The surface our binder covers is made of two helical stretches and their neighbouring loops, where leucine, valine and phenylalanine side chains lie beside several acidic ones. It belongs to 4-diphosphocytidyl-2-C-methyl-D-erythritol kinase from Leptospira, an enzyme of isoprenoid precursor synthesis.

Here is the target: MISPAKINLGLEIPFKRLDGFHEIRSVFLKISWGDDIEIEPASNGVFELFSNNEIILEKRKLYDQVSERGDIKNNILYKTFIKARSLFPELPGVKIHLTKRISPAGGLGGGSTNAASLLNFLFSWRPFFTSDEMFVLAAEIGSDVPFFLGEGHAFVTGKGEILEEIEVHHGQGILALTPQVMNTSEMYSLLKKPLQESASQKNGNTLSKNLISILKNGDWSSLQGRLWNDFEPVAFQLHPELGVLKDKFLEFGSSYCSLTGSGSSMYGLVQGLEIQEELLQRLRQEFSNLTFVRFNF

And here is our starting minibinder, 76 residues long: MDLEARREVLEIMMRKIRERGVTGRDKRRLIFPVYPEDTVNIKVKIYIRLKNKGDYKKIDRVFDRYVDHVVKYARQ

In silico complex, binder last:
Amino acid sequence: MISPAKINLGLEIPFKRLDGFHEIRSVFLKISWGDDIEIEPASNGVFELFSNNEIILEKRKLYDQVSERGDIKNNILYKTFIKARSLFPELPGVKIHLTKRISPAGGLGGGSTNAASLLNFLFSWRPFFTSDEMFVLAAEIGSDVPFFLGEGHAFVTGKGEILEEIEVHHGQGILALTPQVMNTSEMYSLLKKPLQESASQKNGNTLSKNLISILKNGDWSSLQGRLWNDFEPVAFQLHPELGVLKDKFLEFGSSYCSLTGSGSSMYGLVQGLEIQEELLQRLRQEFSNLTFVRFNF
Amino acid sequence: MDLEARREVLEIMMRKIRERGVTGRDKRRLIFPVYPEDTVNIKVKIYIRLKNKGDYKKIDRVFDRYVDHVVKYARQ
Repeated sequence: MISPAKINLGLEIPFKRLDGFHEIRSVFLKISWGDDIEIEPASNGVFELFSNNEIILEKRKLYDQVSERGDIKNNILYKTFIKARSLFPELPGVKIHLTKRISPAGGLGGGSTNAASLLNFLFSWRPFFTSDEMFVLAAEIGSDVPFFLGEGHAFVTGKGEILEEIEVHHGQGILALTPQVMNTSEMYSLLKKPLQESASQKNGNTLSKNLISILKNGDWSSLQGRLWNDFEPVAFQLHPELGVLKDKFLEFGSSYCSLTGSGSSMYGLVQGLEIQEELLQRLRQEFSNLTFVRFNF
Repeated sequence: MDLEARREVLEIMMRKIRERGVTGRDKRRLIFPVYPEDTVNIKVKIYIRLKNKGDYKKIDRVFDRYVDHVVKYARQ
């Protein structure tokens, strides 16, 4: 089965919360590209992980150091298993075969999508958990994990745990798997956002009617100037080549291009499969040392 | 940490342990071998979420299940 990556269609970061996390406003899209994960029950509370690491070379060690050949206690699948069993000590053990493509710290959902896949497996095997327990457990593992529990796209607020399902037109794009390593905590620090209590104003945490219509109709070029990723200025200052990459996405036919998360991954949305193929070929020619993949949503 | 919610959770669990005929002077000592502090904190968050929804019937059923695990451990 697939643990899908996500992209951020906009990522507004208005302030730093009193709990030390940042408030976000973002449209999260699950995309057709990600990890492959196969999960089988095992006996005696056994946890086994077998990873095939297909992450780009520059970022491969970020996963290996927490894989079954590294410090497994820091692996999100291990943490998920231990936390789920802490609520239900009688849950079965698991044997997991993972083809890992999504780099940690790439803006694509990292291990959070794997955690959600394991939680969904455990709950389908033994439906003892209520949806409220599943949500709280997912949020304890990672703020993005609740998003990956469902199949849909969402407008996401809070620190990543407040989800509003949204209708988004089917679409296509190209994802750039970039080599720059971005530390998410440092990226948030560089934004220098003021401390504030969480906003109680409902209008600040809702999508505009124009934006809802654009998303429902698949009018990706109309996103320009309406959605932005607050990390882009900082990311492009640190790594100007990402700004060059964005310019080329747009030049070569993307209707909309953005950094996803805190980076360094970038994506471009296109109108249709012919443009998707042309964009892919031109990007590969221009940046022969980068990896580009097709996706839909 | 919400200390009031934590106290309420522990009181619920200790009451339900007593209802199952487990005797002793400090029911909290039965809880923490099964549910370490970090796990109790997760249950406090579950309690807060359900209480905010007003779903007291689900609180009762969920905490029955948690206490069943505690009692099973205590009888080993």

Every structure and every change in binding here is a computational prediction, and none has been observed in an experiment.

The binder lays its third and fourth helices across the target, around Leu87 and from Thr130 to Glu140. The target residues we meet are all numbered above 80, so lower numbers belong to the binder. Each round mutates the best design so far, which we call the reference.

## Round 1: L50R/K72E

Binder Leu50, in helix 3, rests against target Asp132, while Lys72, in helix 4, forms a salt bridge with Glu90. Computed against the reference, L50R/K72E is strongly negative for binding.

The variant has no reliable placement on the target. Arginine might have paired with Asp132, but may be too long for the site, and Glu72 would face a like charge. Either could be responsible, and we keep neither.

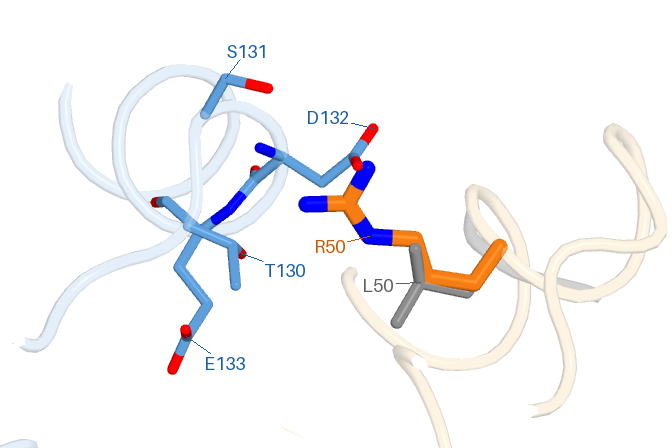
L50R laid onto the reference pose, with the old side chain gray, the new one orange, and target Thr130, Ser131, Asp132 and Glu133 blue. Throughout, dashed lines are the polar contacts of just the one model drawn; the text follows the consensus of the predictions, so the two can differ.

## Round 2: L50F

Now Leu50 alone changes, putting phenylalanine beside target Asp132. Upon L50F, the complex is predicted to form far less readily.

There is no dependable bound structure to inspect. Both side chains are hydrophobic, so the likely trouble is shape: a broad, rigid ring may not fit where leucine does. The reference stands.

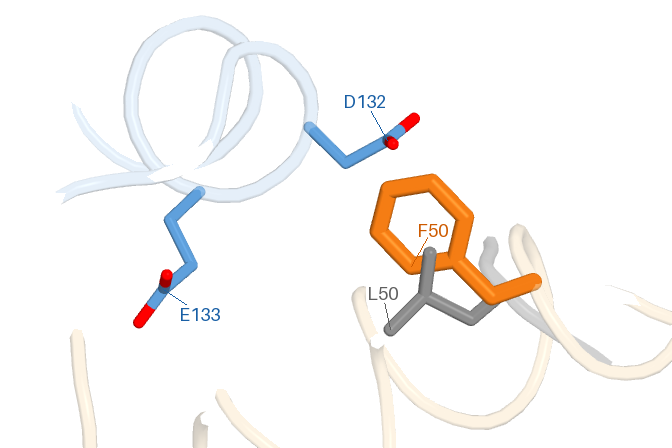
L50F overlaid on the reference pose, beside target Asp132 and Glu133.

## Round 3: Y35V/I42N/L50M

Tyr35, in a binder loop, just grazes target Ser86 and Leu87. Ile42, in helix 3, touches Leu87 and Glu140, and Leu50 meets Asp132. For Y35V/I42N/L50M, the model reports severely impaired binding.

The binder's position becomes uncertain. Asparagine would put a polar amide against Leu87, which is a plausible cost, but we cannot separate it from the other mutations. All are dropped.

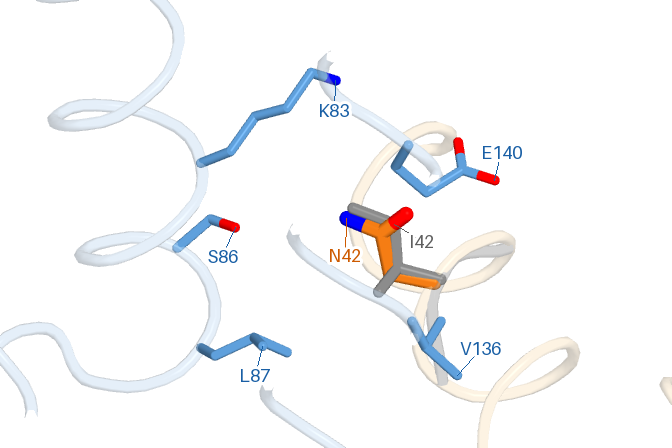
I42N superimposed on the reference pose, among target Lys83, Ser86, Leu87, Val136 and Glu140.

## Round 4: R49Y/Y66F

Binder Arg49, in helix 3, lies along target Phe135 and Val136 and makes a salt bridge with Asp132. Tyr66, in helix 4, hydrogen-bonds to Glu133. It would seem that R49Y/Y66F leaves predicted affinity much lower.

No convincing docking emerges. One mutation removes a positive charge and the other a hydroxyl, so both helices probably lose some hold on the acidic patch. We keep the reference.

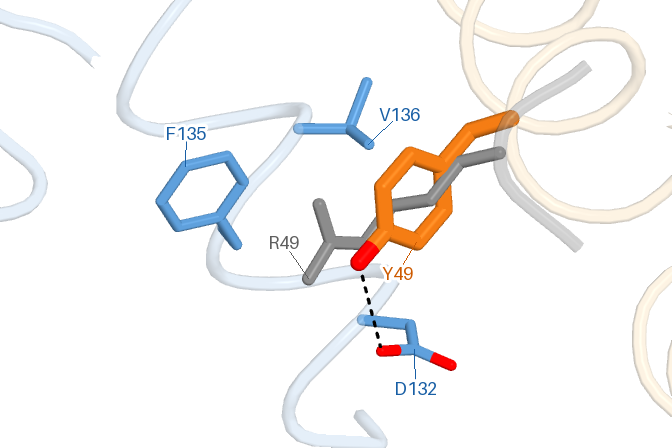
R49Y with target Asp132, Phe135 and Val136.

## Round 5: K43N/H69D

Lys43, in binder helix 3, leans on target Leu87, and His69, in helix 4, on Pro89. The computed effect of K43N/H69D on binding is heavily negative.

The new contacts cannot be read with any confidence. Asp69 may be repelled by nearby Glu90, and asparagine offers Leu87 less hydrocarbon than lysine does. Neither mutation goes forward.

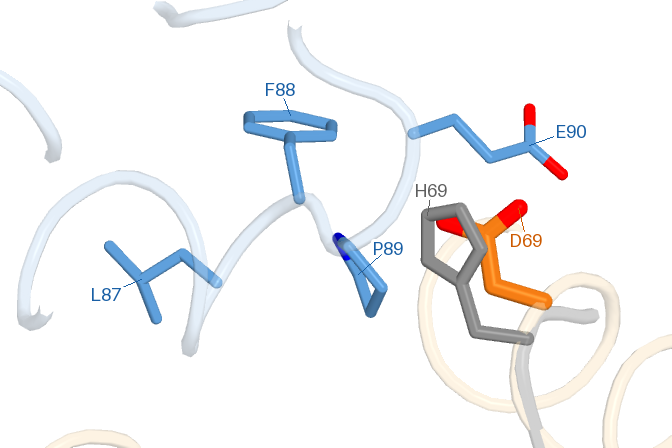
H69D laid onto the reference pose, near target Leu87, Phe88, Pro89 and Glu90.

## Round 6: R49M

We return to Arg49, with its bridge to target Asp132 and its stem against Phe135 and Val136. With R49M, the complex is expected to form much less readily.

The model cannot settle on a bound arrangement. Methionine keeps a long, flexible chain but has no charge or hydrogen-bond donors, which suggests that hydrophobic contact alone is insufficient here. Arg49 stays.

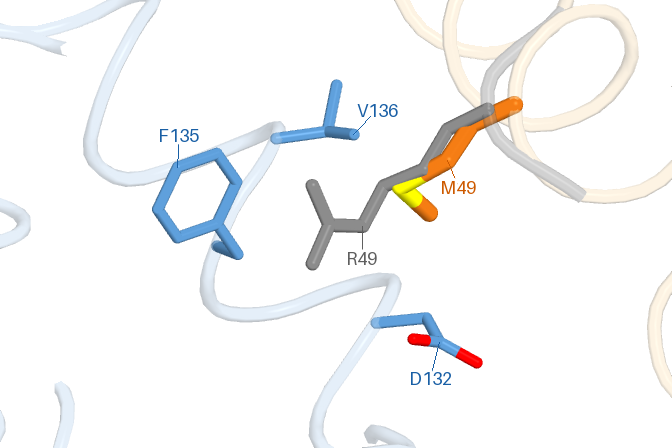
R49M beside target Asp132, Phe135 and Val136.

## Round 7: L50A

This time Leu50, against target Asp132, is trimmed to alanine. The model's answer for L50A is greatly impaired binding.

Again we get no trustworthy pose. A methyl group probably leaves a gap, at the interface or within the binder. Since the larger phenylalanine also fares badly, this position appears sensitive to size in both directions, and leucine remains.

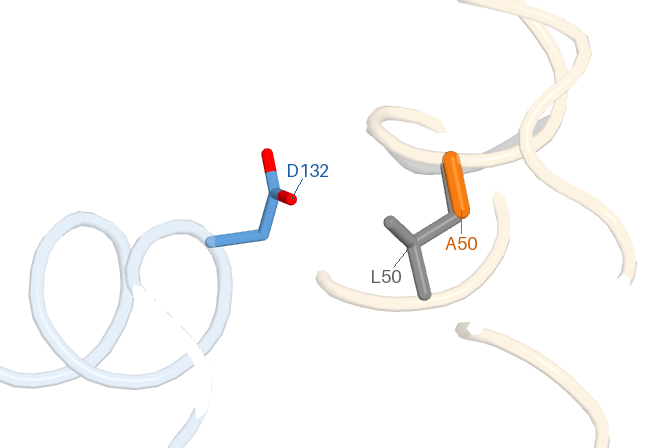
L50A overlaid on the reference pose, next to target Asp132.

## Round 8: P33A

Pro33 sits in binder helix 2 and has no lasting contact with the target. P33A appears to leave predicted affinity higher.

Ala33 makes no steady contact either, but binder His69 gains a hydrogen bond to target Glu90. Alanine restores a backbone NH and lifts the constraint of proline's ring, so it may let the helices settle differently. This variant becomes the reference.

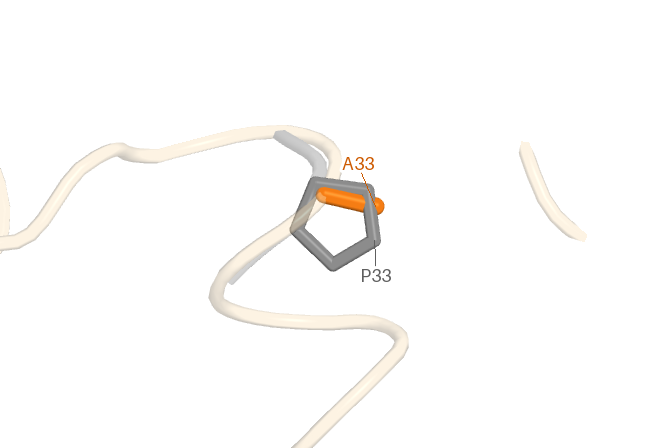
P33A, with no target residue close enough to draw.

## Round 9: I46T/L50V

Binder Ile46, in helix 3, nestles among target Leu87, Glu133 and Val136, a turn away from Leu50 and its contact with Asp132. Against the new reference, I46T/L50V computes as sharply negative for binding.

The binder is no longer placed with certainty. Both replacements are smaller and rather poor helix formers, and threonine adds polarity beside hydrophobic residues. Packing and helix stability may both suffer, and we discard the pair.

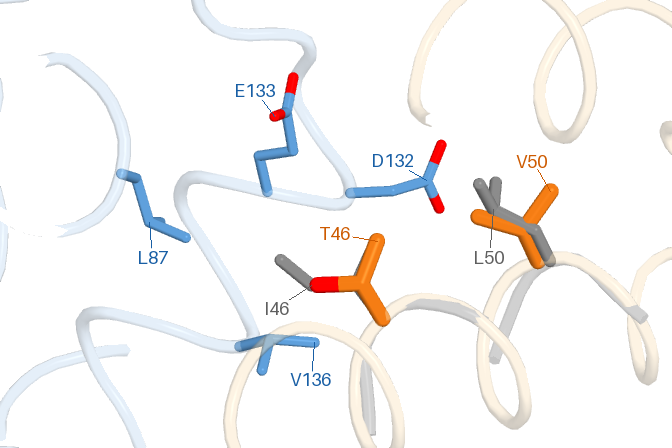
I46T/L50V superimposed on the reference pose, with target Leu87, Asp132, Glu133 and Val136.

## Round 10: K53Q/K58G

Lys53 in helix 3 and Lys58 in helix 4 both form salt bridges with target Asp132, and Lys58 also touches Thr130. Upon K53Q/K58G, the modelled complex forms less readily.

Gln53 still reaches Asp132 through a hydrogen bond, while Gly58 has no persistent contact. Weaker charge pairing is a likely reason, though glycine may also loosen the helix. Both lysines stay.

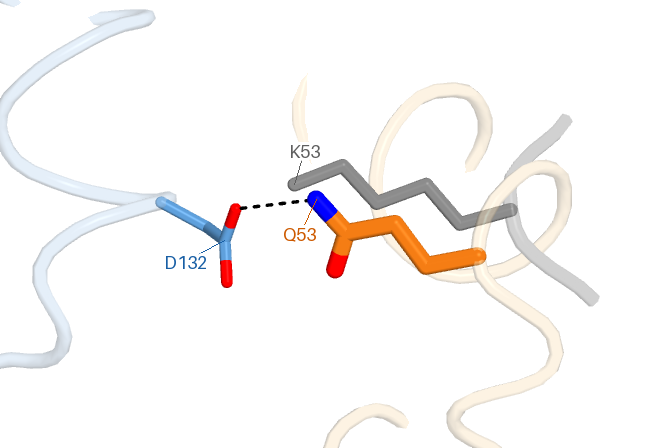
K53Q with target Asp132.

## Round 11: R6K/K27L/R29E

Arg6 lies in binder helix 1, and Lys27 and Arg29 in helix 2, all without stable target contacts. For R6K/K27L/R29E, the model gives improved binding.

The replacements also stay off the interface. Elsewhere, binder Lys43 gains a hydrogen bond to the backbone of target Leu87, and Tyr66 settles against Glu133. The effect looks indirect, and the contacts do not tell us which mutation matters. All three join P33A in the reference.

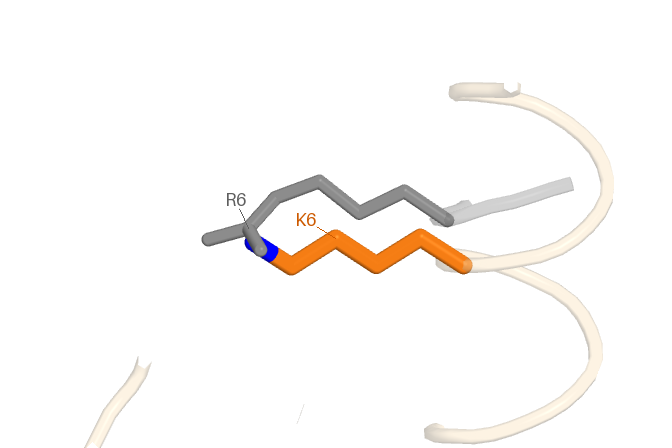
R6K, with no target residue near enough to show.

## Round 12: I17A/K43M

Ile17, in helix 1, has no regular partner on the target. Lys43 touches target Leu87 and hydrogen-bonds to its backbone. It would seem that I17A/K43M raises the predicted affinity.

Met43 keeps the contact with Leu87 without the hydrogen bond. Binder Tyr66 moves its packing from Phe88 to Leu87, while Ile42 loses touch with Leu87. Methionine plausibly suits this hydrophobic spot, although I17A may contribute too. We carry both forward.

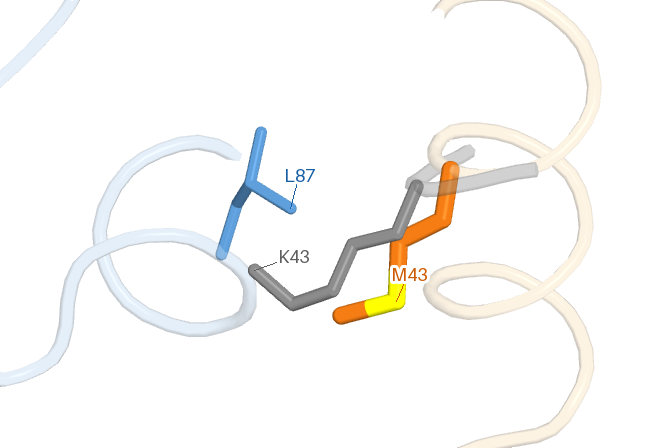
K43M beside target Leu87.

## Round 13: I42R/V62E

Binder Ile42 now lies against target Lys83 and Glu140, and Val62, in helix 4, against Glu133. Relative to the reference, I42R/V62E is computed to be very unfavorable for binding.

We have no credible complex to examine. Glu62 would crowd another carboxylate, and Arg42, though it might pair with Glu140, would also approach Lys83. Repulsion is possible at either site, and the reference holds.

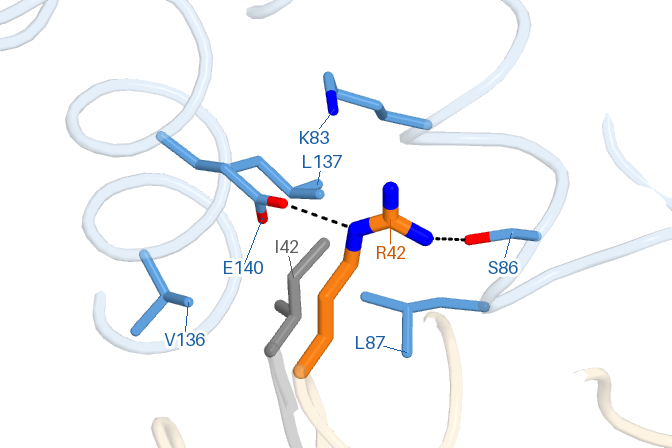
I42R among target Lys83, Ser86, Leu87, Val136, Leu137 and Glu140.

## Round 14: I42A/R49Q/Y66K

Ile42 meets target Lys83 and Glu140, Arg49 bridges to Asp132 and touches Phe135, and Tyr66 rests on Leu87 while hydrogen-bonding to Glu133. After I42A/R49Q/Y66K, the complex is predicted to assemble far less readily.

Its geometry is left unresolved. Round 6 suggests that losing Arg49 could be enough, but a branched side chain and an aromatic ring disappear as well. None of these mutations is retained.

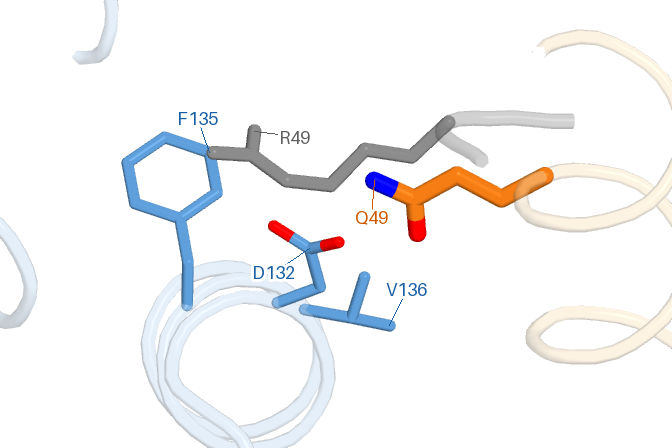
R49Q with target Asp132, Phe135 and Val136.

## Round 15: R65M

Binder Arg65, in helix 4, forms a salt bridge with target Glu133, lies against Phe128 and hydrogen-bonds to that residue's backbone. The model's output for R65M is impaired binding.

Met65 trades those interactions for a contact with Phe88. Apparently this hydrophobic contact does not repay the lost polar ones, so we keep arginine.

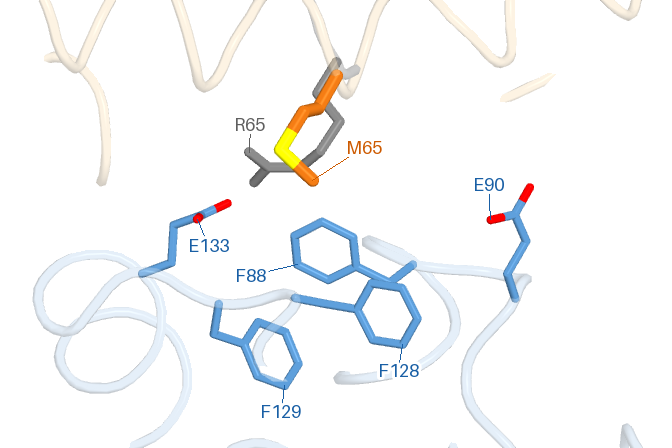
R65M near target Phe88, Glu90, Phe128, Phe129 and Glu133.

## Round 16: I46L/L50F/R65K

Ile46 contacts target Glu133 and Val136, Leu50 touches Asp132, and Arg65 engages Phe128 and Glu133. I46L/L50F/R65K appears to leave predicted affinity far lower.

Yet most contacts survive. Leu46 keeps its partners and adds Asp132, Phe50 still meets Asp132, and Lys65 retains the salt bridge and backbone hydrogen bond. Lys65 does lose the packing against Phe128, and binder Lys58 comes away from Thr130, but that hardly explains so large a drop. Round 2 makes L50F a suspect without clearing the others. The reference is unchanged.

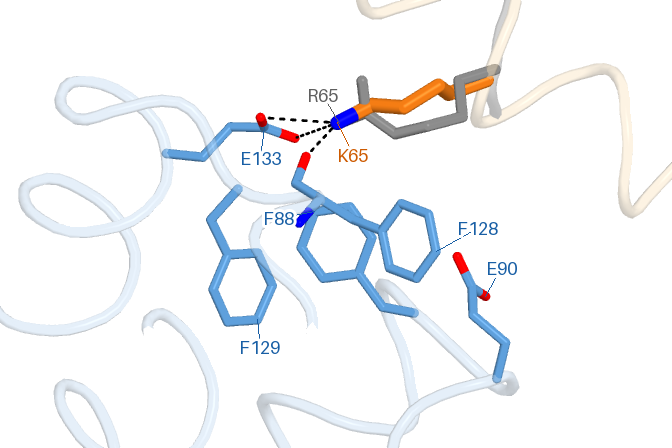
R65K near target Phe88, Glu90, Phe128, Phe129 and Glu133.

## The resulting design

The best design is the one from round 12, carrying R6K/I17A/K27L/R29E/P33A/K43M, and it is predicted to bind far better than the start.

Here is its sequence: MDLEAKREVLEIMMRKARERGVTGRDLRELIFAVYPEDTVNIMVKIYIRLKNKGDYKKIDRVFDRYVDHVVKYARQ

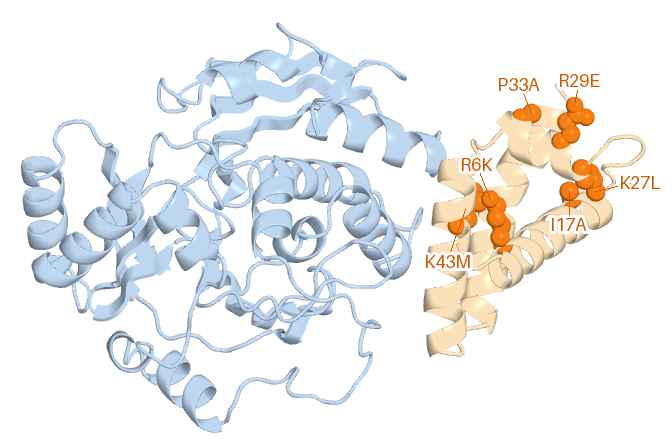
The whole final complex, with the target pale blue, the binder pale orange, and side chains that differ from the start as orange spheres.

So what does this target want? In the final complex, which is modelled with confidence, positive side chains meet its acidic ones: binder Arg49, Lys53 and Lys58 at Asp132, Arg65 at Glu133, and Lys45 at Glu140. The predictions favor arginine over methionine at both 49 and 65. Binder hydroxyls add hydrogen bonds, from Tyr66 to Glu133 and from Thr39 to Ser86, though Thr39 and Lys45 are never varied.

Between these, the predictions favor closely fitting hydrophobic side chains. The clearest case is Leu50, where both phenylalanine and alanine are costly. Ile42, Ile46, Val62 and Met43, the last against target Leu87, fill out the surface, with His69 on Pro89, but our evidence for them comes only from combined mutations.

The predictions argue against stripping positive charge from around target Asp132 and Glu133, against resizing Leu50 and, more tentatively, against placing acids near Glu90 or Glu133. Every predicted gain includes a mutation away from the interface, so they favor preserving this binding face while exploring the helices behind it.